The target is the ribosomal processing cysteine protease Prp from Thermotogales.

Target sequence: MITCKFFKENGFFEKFLITGHSMYAQKGKDIVCAAVSVVAQHTARYLLKNGASVKIKDGYLDVKNISHDNISQIFVNELIDTLKDLEEQYPKYLKLEVSNDEN

Starting nanobody binder, numbered sequentially along the chain: EVQLVESGGGLVQPGGSLRLSCVGSGRTLFGFRSGWYRQAPGQEPEFLARIYFIGFTEYADSVKGRFTISRDLAKSTVYLQMDYLKPEDTAVYYCNAGLLFSSSGAWGQGTQVTVSS

Predicted starting complex, target first:
């Protein structure tokens, strides 16, 4: 299962963490893994260029210090919307959480 | 579904250099993380280097500064440039590629690198 956690503080997304592995082992059909892997890194690349910290390892993507500018926040919201669509179609393989429980 | 073929191994003198290539066939390596591992006889496999889709690289401490991973997506190829080779670098070198959040990936058959003193 891939777990996607987004953290919003004072109206702005500050960080997100995506971890895990898709066990969608059908031949040539790891569409959940492919979609999450590419779309999350697409957003992380932009955010890195605009001041965010990005840490990447196998099965792990951590983005912190996301800029509060409009474009950075739009990228995060579009990522969340895309992941919500994937979660709705593949609830056994993807879990999305958005929270304000971090300072 | 991606098939990986390593090449560029061989016999080299200590202090020498080799460049390994790993060609993906059947499909592009777009979106994949790719990496190199090695295994000497009687040893556990050792991670060496990895390159992620967005260009981040990762190196094992044992090879940092001597080995460089790179790629050419148009040719579906990942490279390992190995400089200042030592006898302890003697091993079979394997290429691996897969998606960032996949537990599964493709492995090559391996290419022998021998550093003789």
């Amino acid at each position: 299962m891939i777990t996607c956690k987004f953290f919003k503080e004072n109206g702005f997304f500050e960080k997100f963490l995506i971890t895990g592995h898709s066990m969608y082992a059908q031949k040539g059909k790891d569409i959940v893994c492919a979609a999450v892997s590419v779309v999350a890194q697409h957003t992380a690349r932009y955010l890195l260029k605009n001041g965010a910290s990005v840490k990447i390892k196998d099965g792990y993507l951590d983005v912190k210090n996301i800029s509060h500018d409009n474009i950075s926040q739009i990228f995060v919201n579009e990522l969340i919307d895309t992941l919500k669509d994937l979660e709705e179609q593949y609830p056994k393989y993807l879990k999305l959480e958005v929270s304000n429980d971090e300072n | 579904e991606v098939q990986l073929v390593e090449s560029g191994g061989g016999l080299v003198q200590p202090g020498g250099s080799l460049r390994l290539s790993c060609v993906g066939s059947g499909r592009t390596l777009f979106g994949f993380r790719s990496g190199w591992y090695r295994q000497a006889p009687g040893q556990e496999p050792e991670f060496l280097a990895r390159i992620y889709f967005i260009g981040f690289t990762e190196y094992a401490d044992s090879v940092k500064g001597r080995f460089t991973i790179s790629r050419d997506l148009a040719k579906s190829t990942v490279y390992l440039q190995m400089d200042y080779l030592k006898p302890e670098d003697t091993a079979v070198y394997y290429c691996n590629a897969g998606l960032l959040f996949s537990s599964s990936g493709a492995w090559g058959q391996g290419t022998q690198v021998t550093v003789s003193s």

All structures and binding outcomes described here come from computation, not from experimental measurement.

## Mutant 1: Y52L, I54P and S103A

Three replacements are made together. In the binder's CDR2, Y52 lies against target I56 and K57 and hydrogen-bonds to the D58 backbone, while I54 touches target Q41 and R45. In CDR3, S103 rests on target H21.

The modelled interface deteriorates sharply, and the starting design remains the current lead. No reliable pose emerges. Losing the tyrosine's hydrogen bond or constraining CDR2 with proline could be responsible, but this mutant cannot separate the effects.

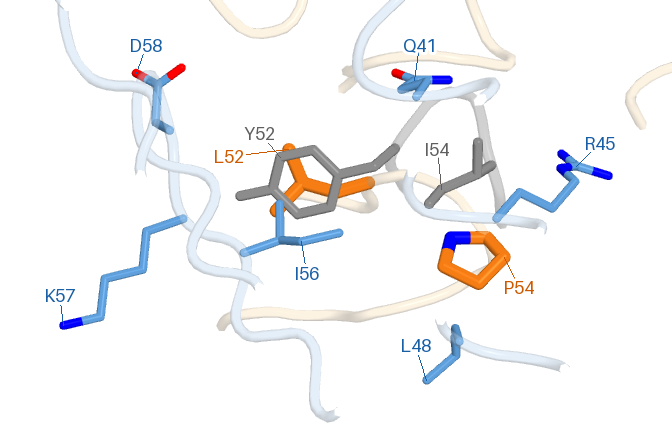
Y52L and I54P near target Q41, R45, I56, K57 and D58, with old side chains gray, new ones orange and target residues blue. Each close-up shows one of several predicted models, with close polar atoms joined by dashes; the text follows the consensus of the predictions, so the two can differ.

## Mutant 2: L100F

Binder L100, in CDR3, packs against target Q41 and I56, and its backbone hydrogen-bonds to target S37 and G59. Phenylalanine here is predicted to impair binding severely, so leucine stays. The complex cannot be modelled with confidence. A rigid ring may be too bulky for this spot between the target's helix and strand.

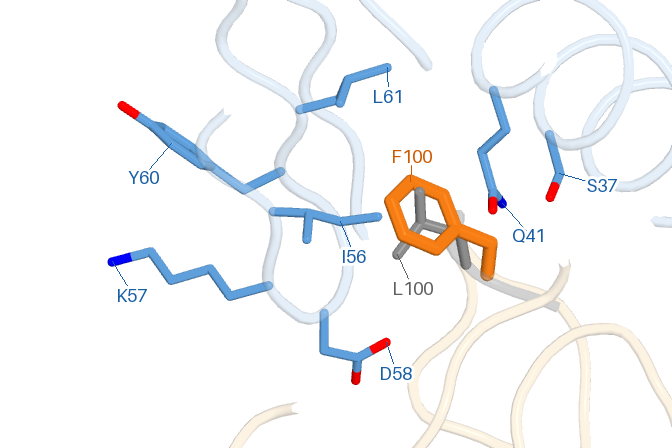
L100F beside target S37, Q41, I56 and L61.

## Mutant 3: S103Q

Glutamine replaces the CDR3 serine that touches H21 in a target loop. The modelled interface is essentially unchanged in quality, and the replacement is not kept. Q103 still meets H21 and also reaches target M23, which suggests that there is room for a longer side chain but little reward for it.

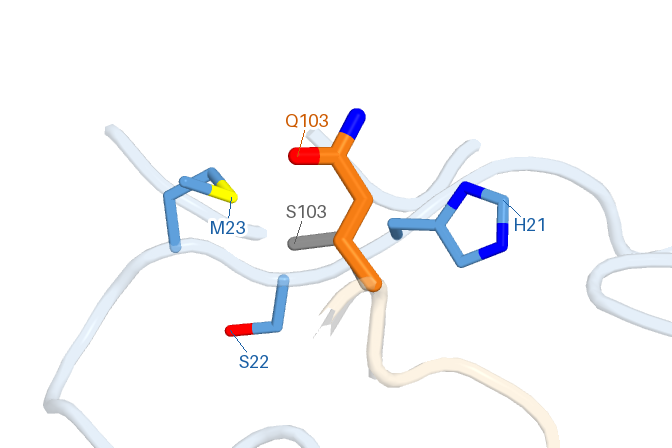
S103Q with target H21, S22 and M23.

## Mutant 4: F53Q

The ring of binder F53, in CDR2, lies on Q41 of the target helix. Glutamine is expected to leave affinity about where it was, and the current lead stands. Q53 both touches and hydrogen-bonds to Q41, while binder S103 gains hydrogen bonds to the target S22 backbone. The polar contacts may simply compensate for the lost ring.

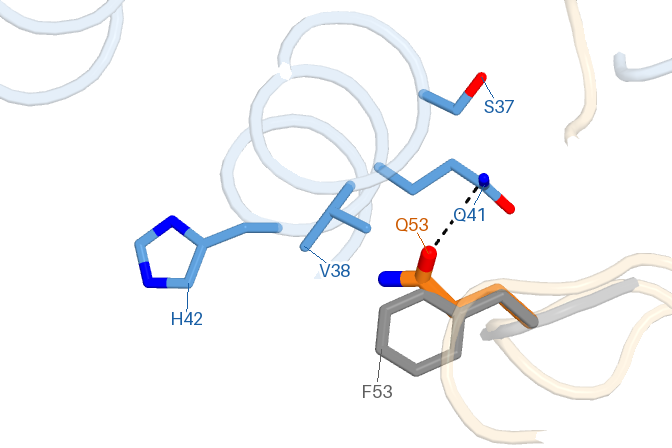
F53Q with target S37, V38, Q41 and H42.

## Mutant 5: S103G

This replacement removes the binder side chain that rests on target H21. Predicted binding hardly moves, and serine is retained. G103 forms a hydrogen bond to H21 through its backbone. Since glycine, serine and glutamine perform alike, the side chain here probably contributes little.

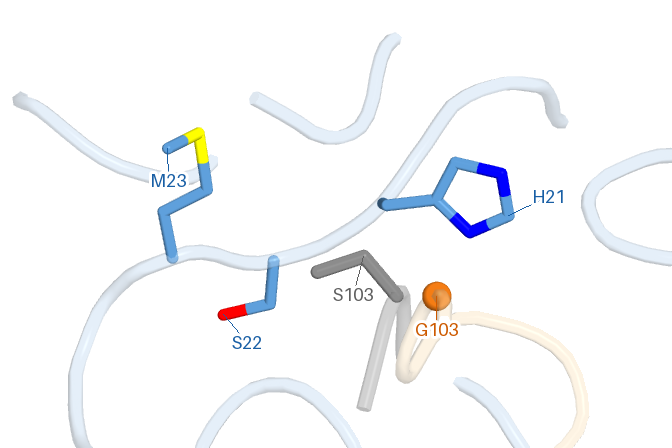
S103G next to target H21, S22 and M23.

## Mutant 6: L100Y

Tyrosine takes the place of the CDR3 leucine that contacts target Q41 and I56 and makes backbone hydrogen bonds with S37 and G59. The replacement is expected to reduce affinity greatly and is discarded. As with phenylalanine, no dependable pose is found, strengthening the inference that an aromatic ring does not fit.

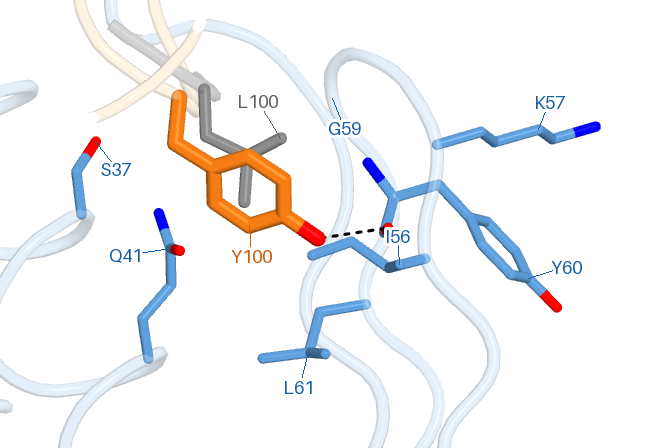
L100Y among target S37, Q41, I56, G59 and L61.

## Mutant 7: F56W

Binder F56, in CDR2, covers a hydrophobic patch formed by target L48, V54 and I56. With tryptophan the modelled interface deteriorates, and the current lead is unchanged. The mutant's placement is uncertain, so its contacts cannot be read. The larger indole may suit this patch less well than a phenyl ring.

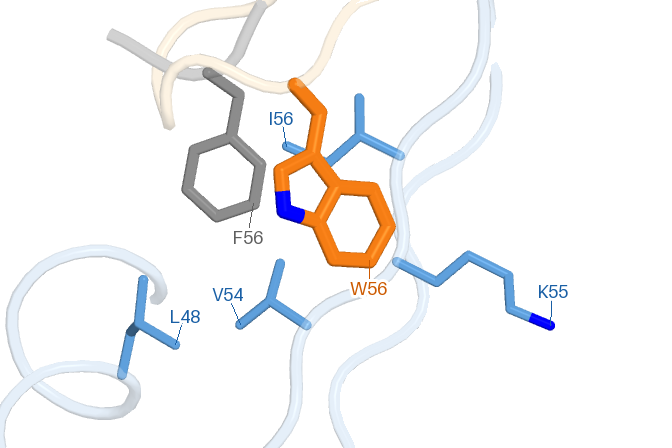
F56W beside target L48, V54, K55 and I56.

## Mutant 8: R33L, F53Y and S104D

Each binder CDR receives a replacement. R33, in CDR1, packs against target D58 and forms a salt bridge with it. F53 touches target Q41, and S104, in CDR3, has no stable partner on the target.

Together they are predicted to improve binding, and this mutant becomes the current lead. L33 still touches D58 but cannot form the salt bridge, and Y53 stays on Q41. D104 now meets target M23 and hydrogen-bonds to the target K27 backbone. Elsewhere, binder L100 reaches D58, and S103 forms a backbone hydrogen bond with target S22. A closer fit of CDR3 may help, but no single replacement can be credited from this result.

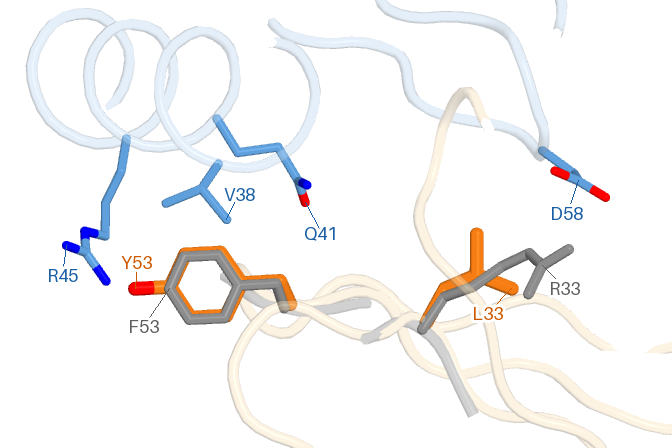
F53Y and R33L with target V38, Q41, R45 and D58.

## Mutant 9: Y52D

Aspartate replaces the binder tyrosine that lies along target I56 and K57 and hydrogen-bonds to the D58 backbone. A large loss of affinity is predicted, and Y52 is kept. The model settles on no trustworthy pose. Aspartate lacks the ring's broad packing surface and would put a negative charge near target D58, either of which could be costly.

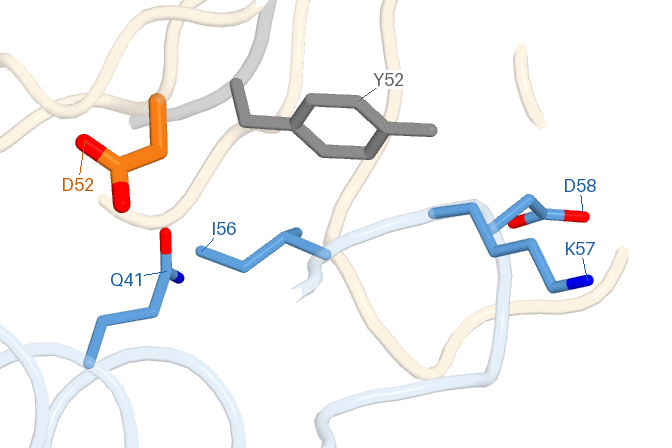
Y52D near target Q41, I56, K57 and D58.

## Mutant 10: Y53F

This reversion removes only the hydroxyl from binder Y53, which contacts target Q41. It is expected to reduce affinity, so tyrosine stays. F53 touches target V38 and Q41 and makes a backbone hydrogen bond to Q41, so the contacts do not explain the decline. The comparison does suggest that F53Y contributed to the gain in mutant 8. A ring with a polar tip may suit this site better than the ring of phenylalanine or the polar group of glutamine alone.

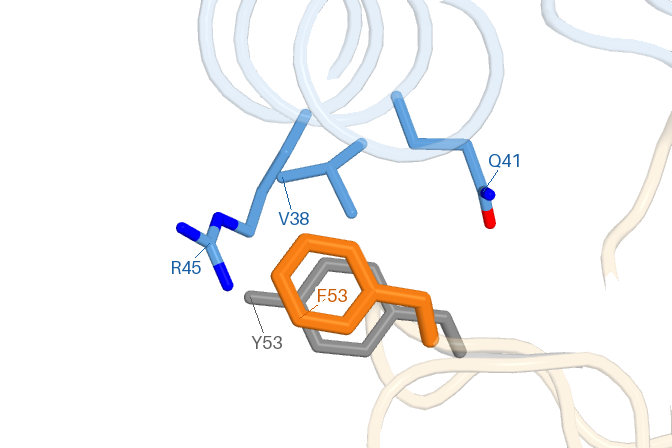
Y53F with target V38, Q41 and R45.

## Mutant 11: Y52D, Y53T and F101Q

Three aromatic binder residues are exchanged for smaller polar ones. Y52 contacts target I56, K57 and D58, and Y53 contacts Q41. F101, in CDR3, nestles among target I2, I18, T19, V36, S37, G59 and Y60, with its backbone hydrogen-bonded to S22 and S37.

The modelled interface deteriorates drastically, and none of the replacements is carried forward. There is no credible pose to inspect. Glutamine seems a poor match for the largely hydrophobic pocket around F101, but Y52D alone already causes a large predicted loss, so the costs of the other two are unknown.

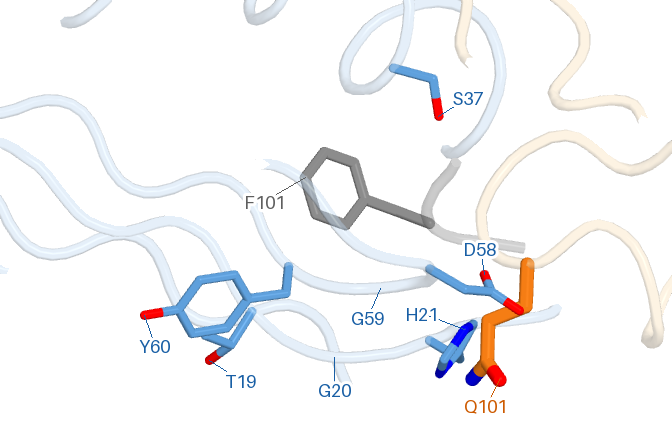
F101Q, laid onto the earlier design's pose, with target T19, H21, S37, G59 and Y60.

## Mutant 12: S34V

Binder S34, in CDR1, makes no lasting contact with the target. Valine is predicted to improve binding and is adopted into the current lead. V34 has no persistent target contact either, so the interface offers no direct explanation. Valine favors extended backbone conformations and might help to position the neighboring binding residues.

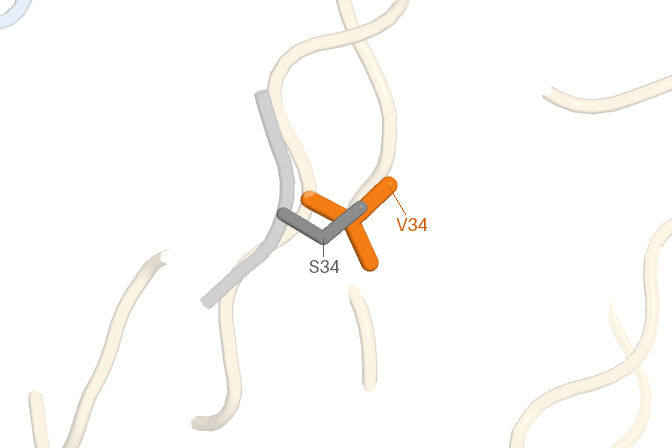
S34V, with no target residue close enough to be drawn.

## Mutant 13: I54P

In the current lead, binder I54 packs against Q41 and R45 on the target helix and I56 on the nearby strand. Proline is expected to reduce affinity substantially and is not retained. P54 keeps Q41 and R45 but loses I56. Its compact ring probably spans the gap less well, and it may also distort CDR2 by restricting the backbone. This replacement could account for part of the result in mutant 1.

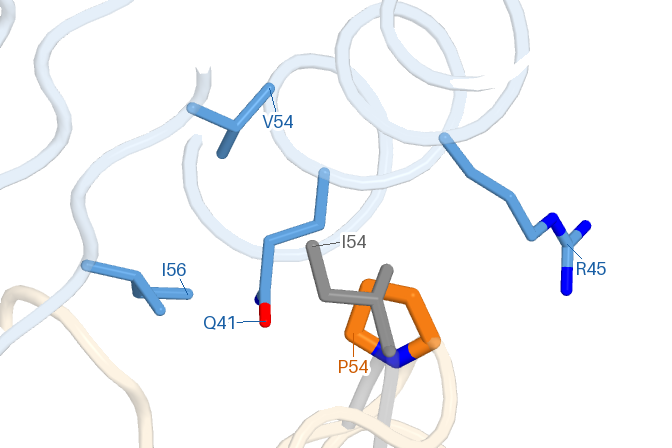
I54P with target Q41, R45, V54 and I56.

## Mutant 14: R27E

This replacement reverses the charge of binder R27, a CDR1 residue that hydrogen-bonds to the backbone of target G28. Binding is predicted to be much the same, and arginine remains. E27 has no consistent target contact, while binder A106 comes to touch target K27. The arginine's hydrogen bond appears dispensable, or is offset by that new contact.

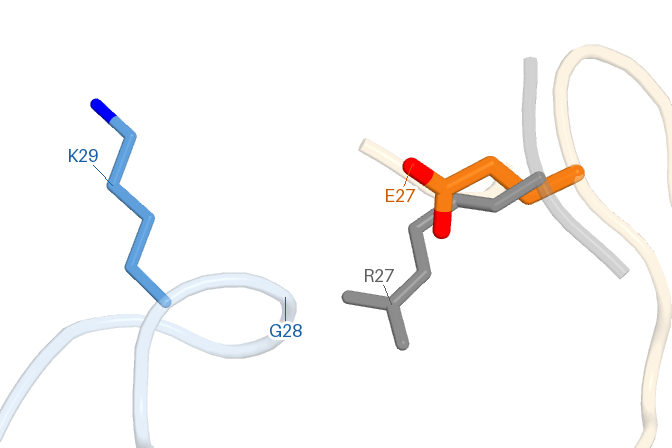
R27E near target G28 and K29.

## Mutant 15: L100N

Binder L100 now touches target Q41, I56 and D58 and retains its backbone hydrogen bonds to S37 and G59. Asparagine, similar in size but polar, is predicted to impair binding, and the current lead holds.

N100 hydrogen-bonds to the backbones of target K57 and G59 but gives up the leucine's packing and its bond to S37. Binder L99 and F101 also lose a packing contact and a hydrogen bond to S37, respectively. New contacts from binder I54 to target Q41 and from D104 to target Q26 evidently do not compensate. Taken with the aromatic mutants, this suggests that the site needs both the nonpolar character and the modest size of leucine.

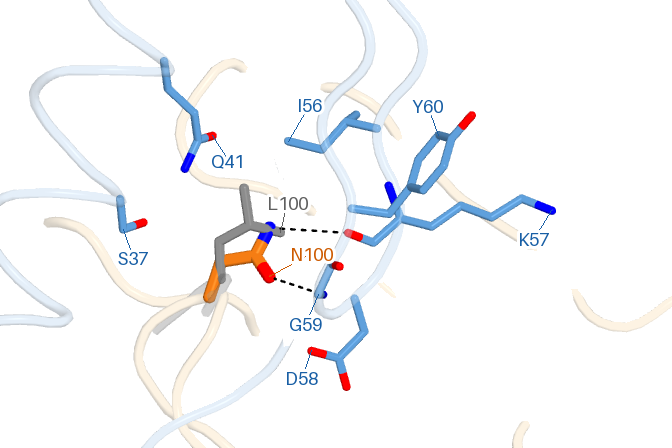
N100 in place of L100, among target S37, Q41, I56, K57 and G59.

## Mutant 16: D104N

Binder D104 touches target M23 and hydrogen-bonds to the target K27 backbone. Its neutral counterpart makes no appreciable difference to predicted affinity, and aspartate is kept. N104 preserves the M23 contact without the hydrogen bond, implying that neither that bond nor the negative charge is essential.

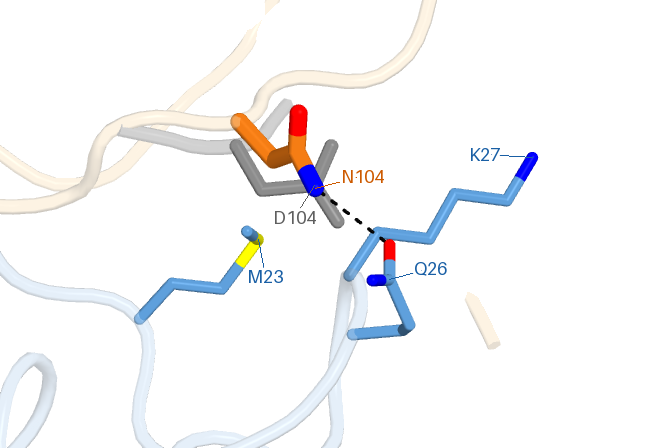
D104N with target M23, Q26 and K27.

## Mutant 17: L99F

Binder L99, in CDR3, lies on C33, A34 and S37 of the target helix. With phenylalanine the modelled interface improves, making this mutant the current lead. F99 holds the same contacts and extends to target G28. These small target residues probably leave room for a ring to cover more surface, in contrast to the site of neighboring binder L100.

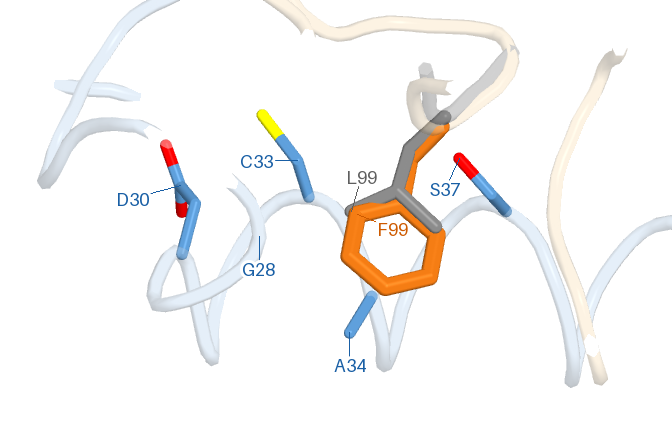
L99F with target G28, D30, C33, A34 and S37.

## Mutant 18: L33K

Binder L33 touches target D58 but has no charge to pair with it. Lysine is expected to enhance affinity and is carried into the current lead. K33 keeps the packing and restores the salt bridge that arginine made in the starting design, although a backbone hydrogen bond from binder Y53 to target Q41 is lost. Charge pairing is the likely benefit, which hints that mutant 8 gained in spite of R33L.

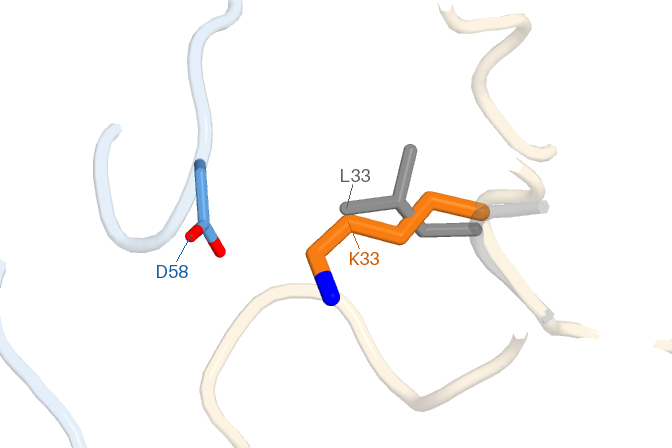
L33K beside target D58.

## Mutant 19: K33G

Glycine removes the binder side chain that packs against target D58 and forms a salt bridge with it. The modelled interface deteriorates markedly, and lysine stays. G33 makes no stable target contact, and packing is also lost between binder F30 and target V38 and between binder S102 and target C33. New backbone hydrogen bonds, from binder Y53 and I54 to target Q41 and from S102 to target H21, do not make up the difference. The missing D58 contact is the probable cause, perhaps compounded by a more flexible CDR1.

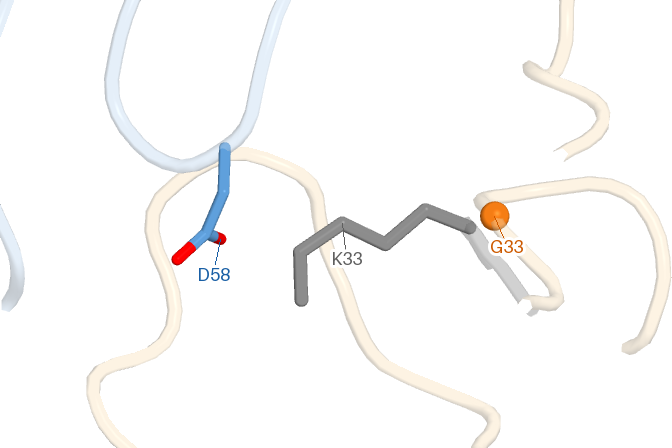
K33G near target D58.

## The overall best design

The best design is mutant 18, which differs from the start by R33K, S34V, F53Y, L99F and S104D. It is predicted to bind far better than the starting nanobody, and its interface is modelled with confidence.

Final sequence: EVQLVESGGGLVQPGGSLRLSCVGSGRTLFGFKVGWYRQAPGQEPEFLARIYYIGFTEYADSVKGRFTISRDLAKSTVYLQMDYLKPEDTAVYYCNAGFLFSSDGAWGQGTQVTVSS

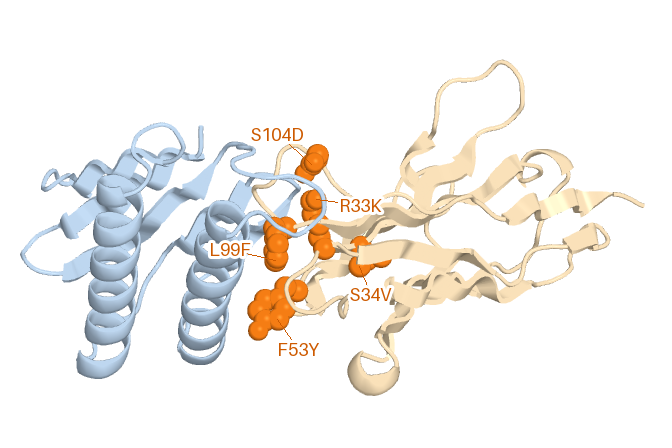
The whole final complex, with the target pale blue, the binder pale orange and the side chains that differ from the start shown as orange spheres.

## What the predictions favor

The predictions favor a hydrophobic CDR3 segment secured by backbone hydrogen bonds to target S22, S37 and G59. Binder position 99 benefits from phenylalanine over target C33, A34 and S37. Position 100 prefers leucine against target Q41 and I56 to either aromatic or polar alternatives. F101 fills the pocket lined by target I2, I18, V36 and Y60 and looks worth preserving, although it was never replaced on its own.

In CDR2, the favored residues are tyrosine at 52 along target I56 and K57, tyrosine at 53 on V38 and Q41, isoleucine at 54 between helix and strand, and phenylalanine at 56 on the L48, V54 and I56 patch. In CDR1, position 33 does best with a long, positive side chain facing target D58, and valine at 34 helps without touching the target. Binder positions 27, 103 and 104 tolerate the alternatives tried.

The predictions argue against aromatic rings or asparagine at binder position 100, aspartate at 52, proline at 54, tryptophan at 56 and glycine at 33, and against trading well-fitted hydrophobic packing for additional hydrogen bonds.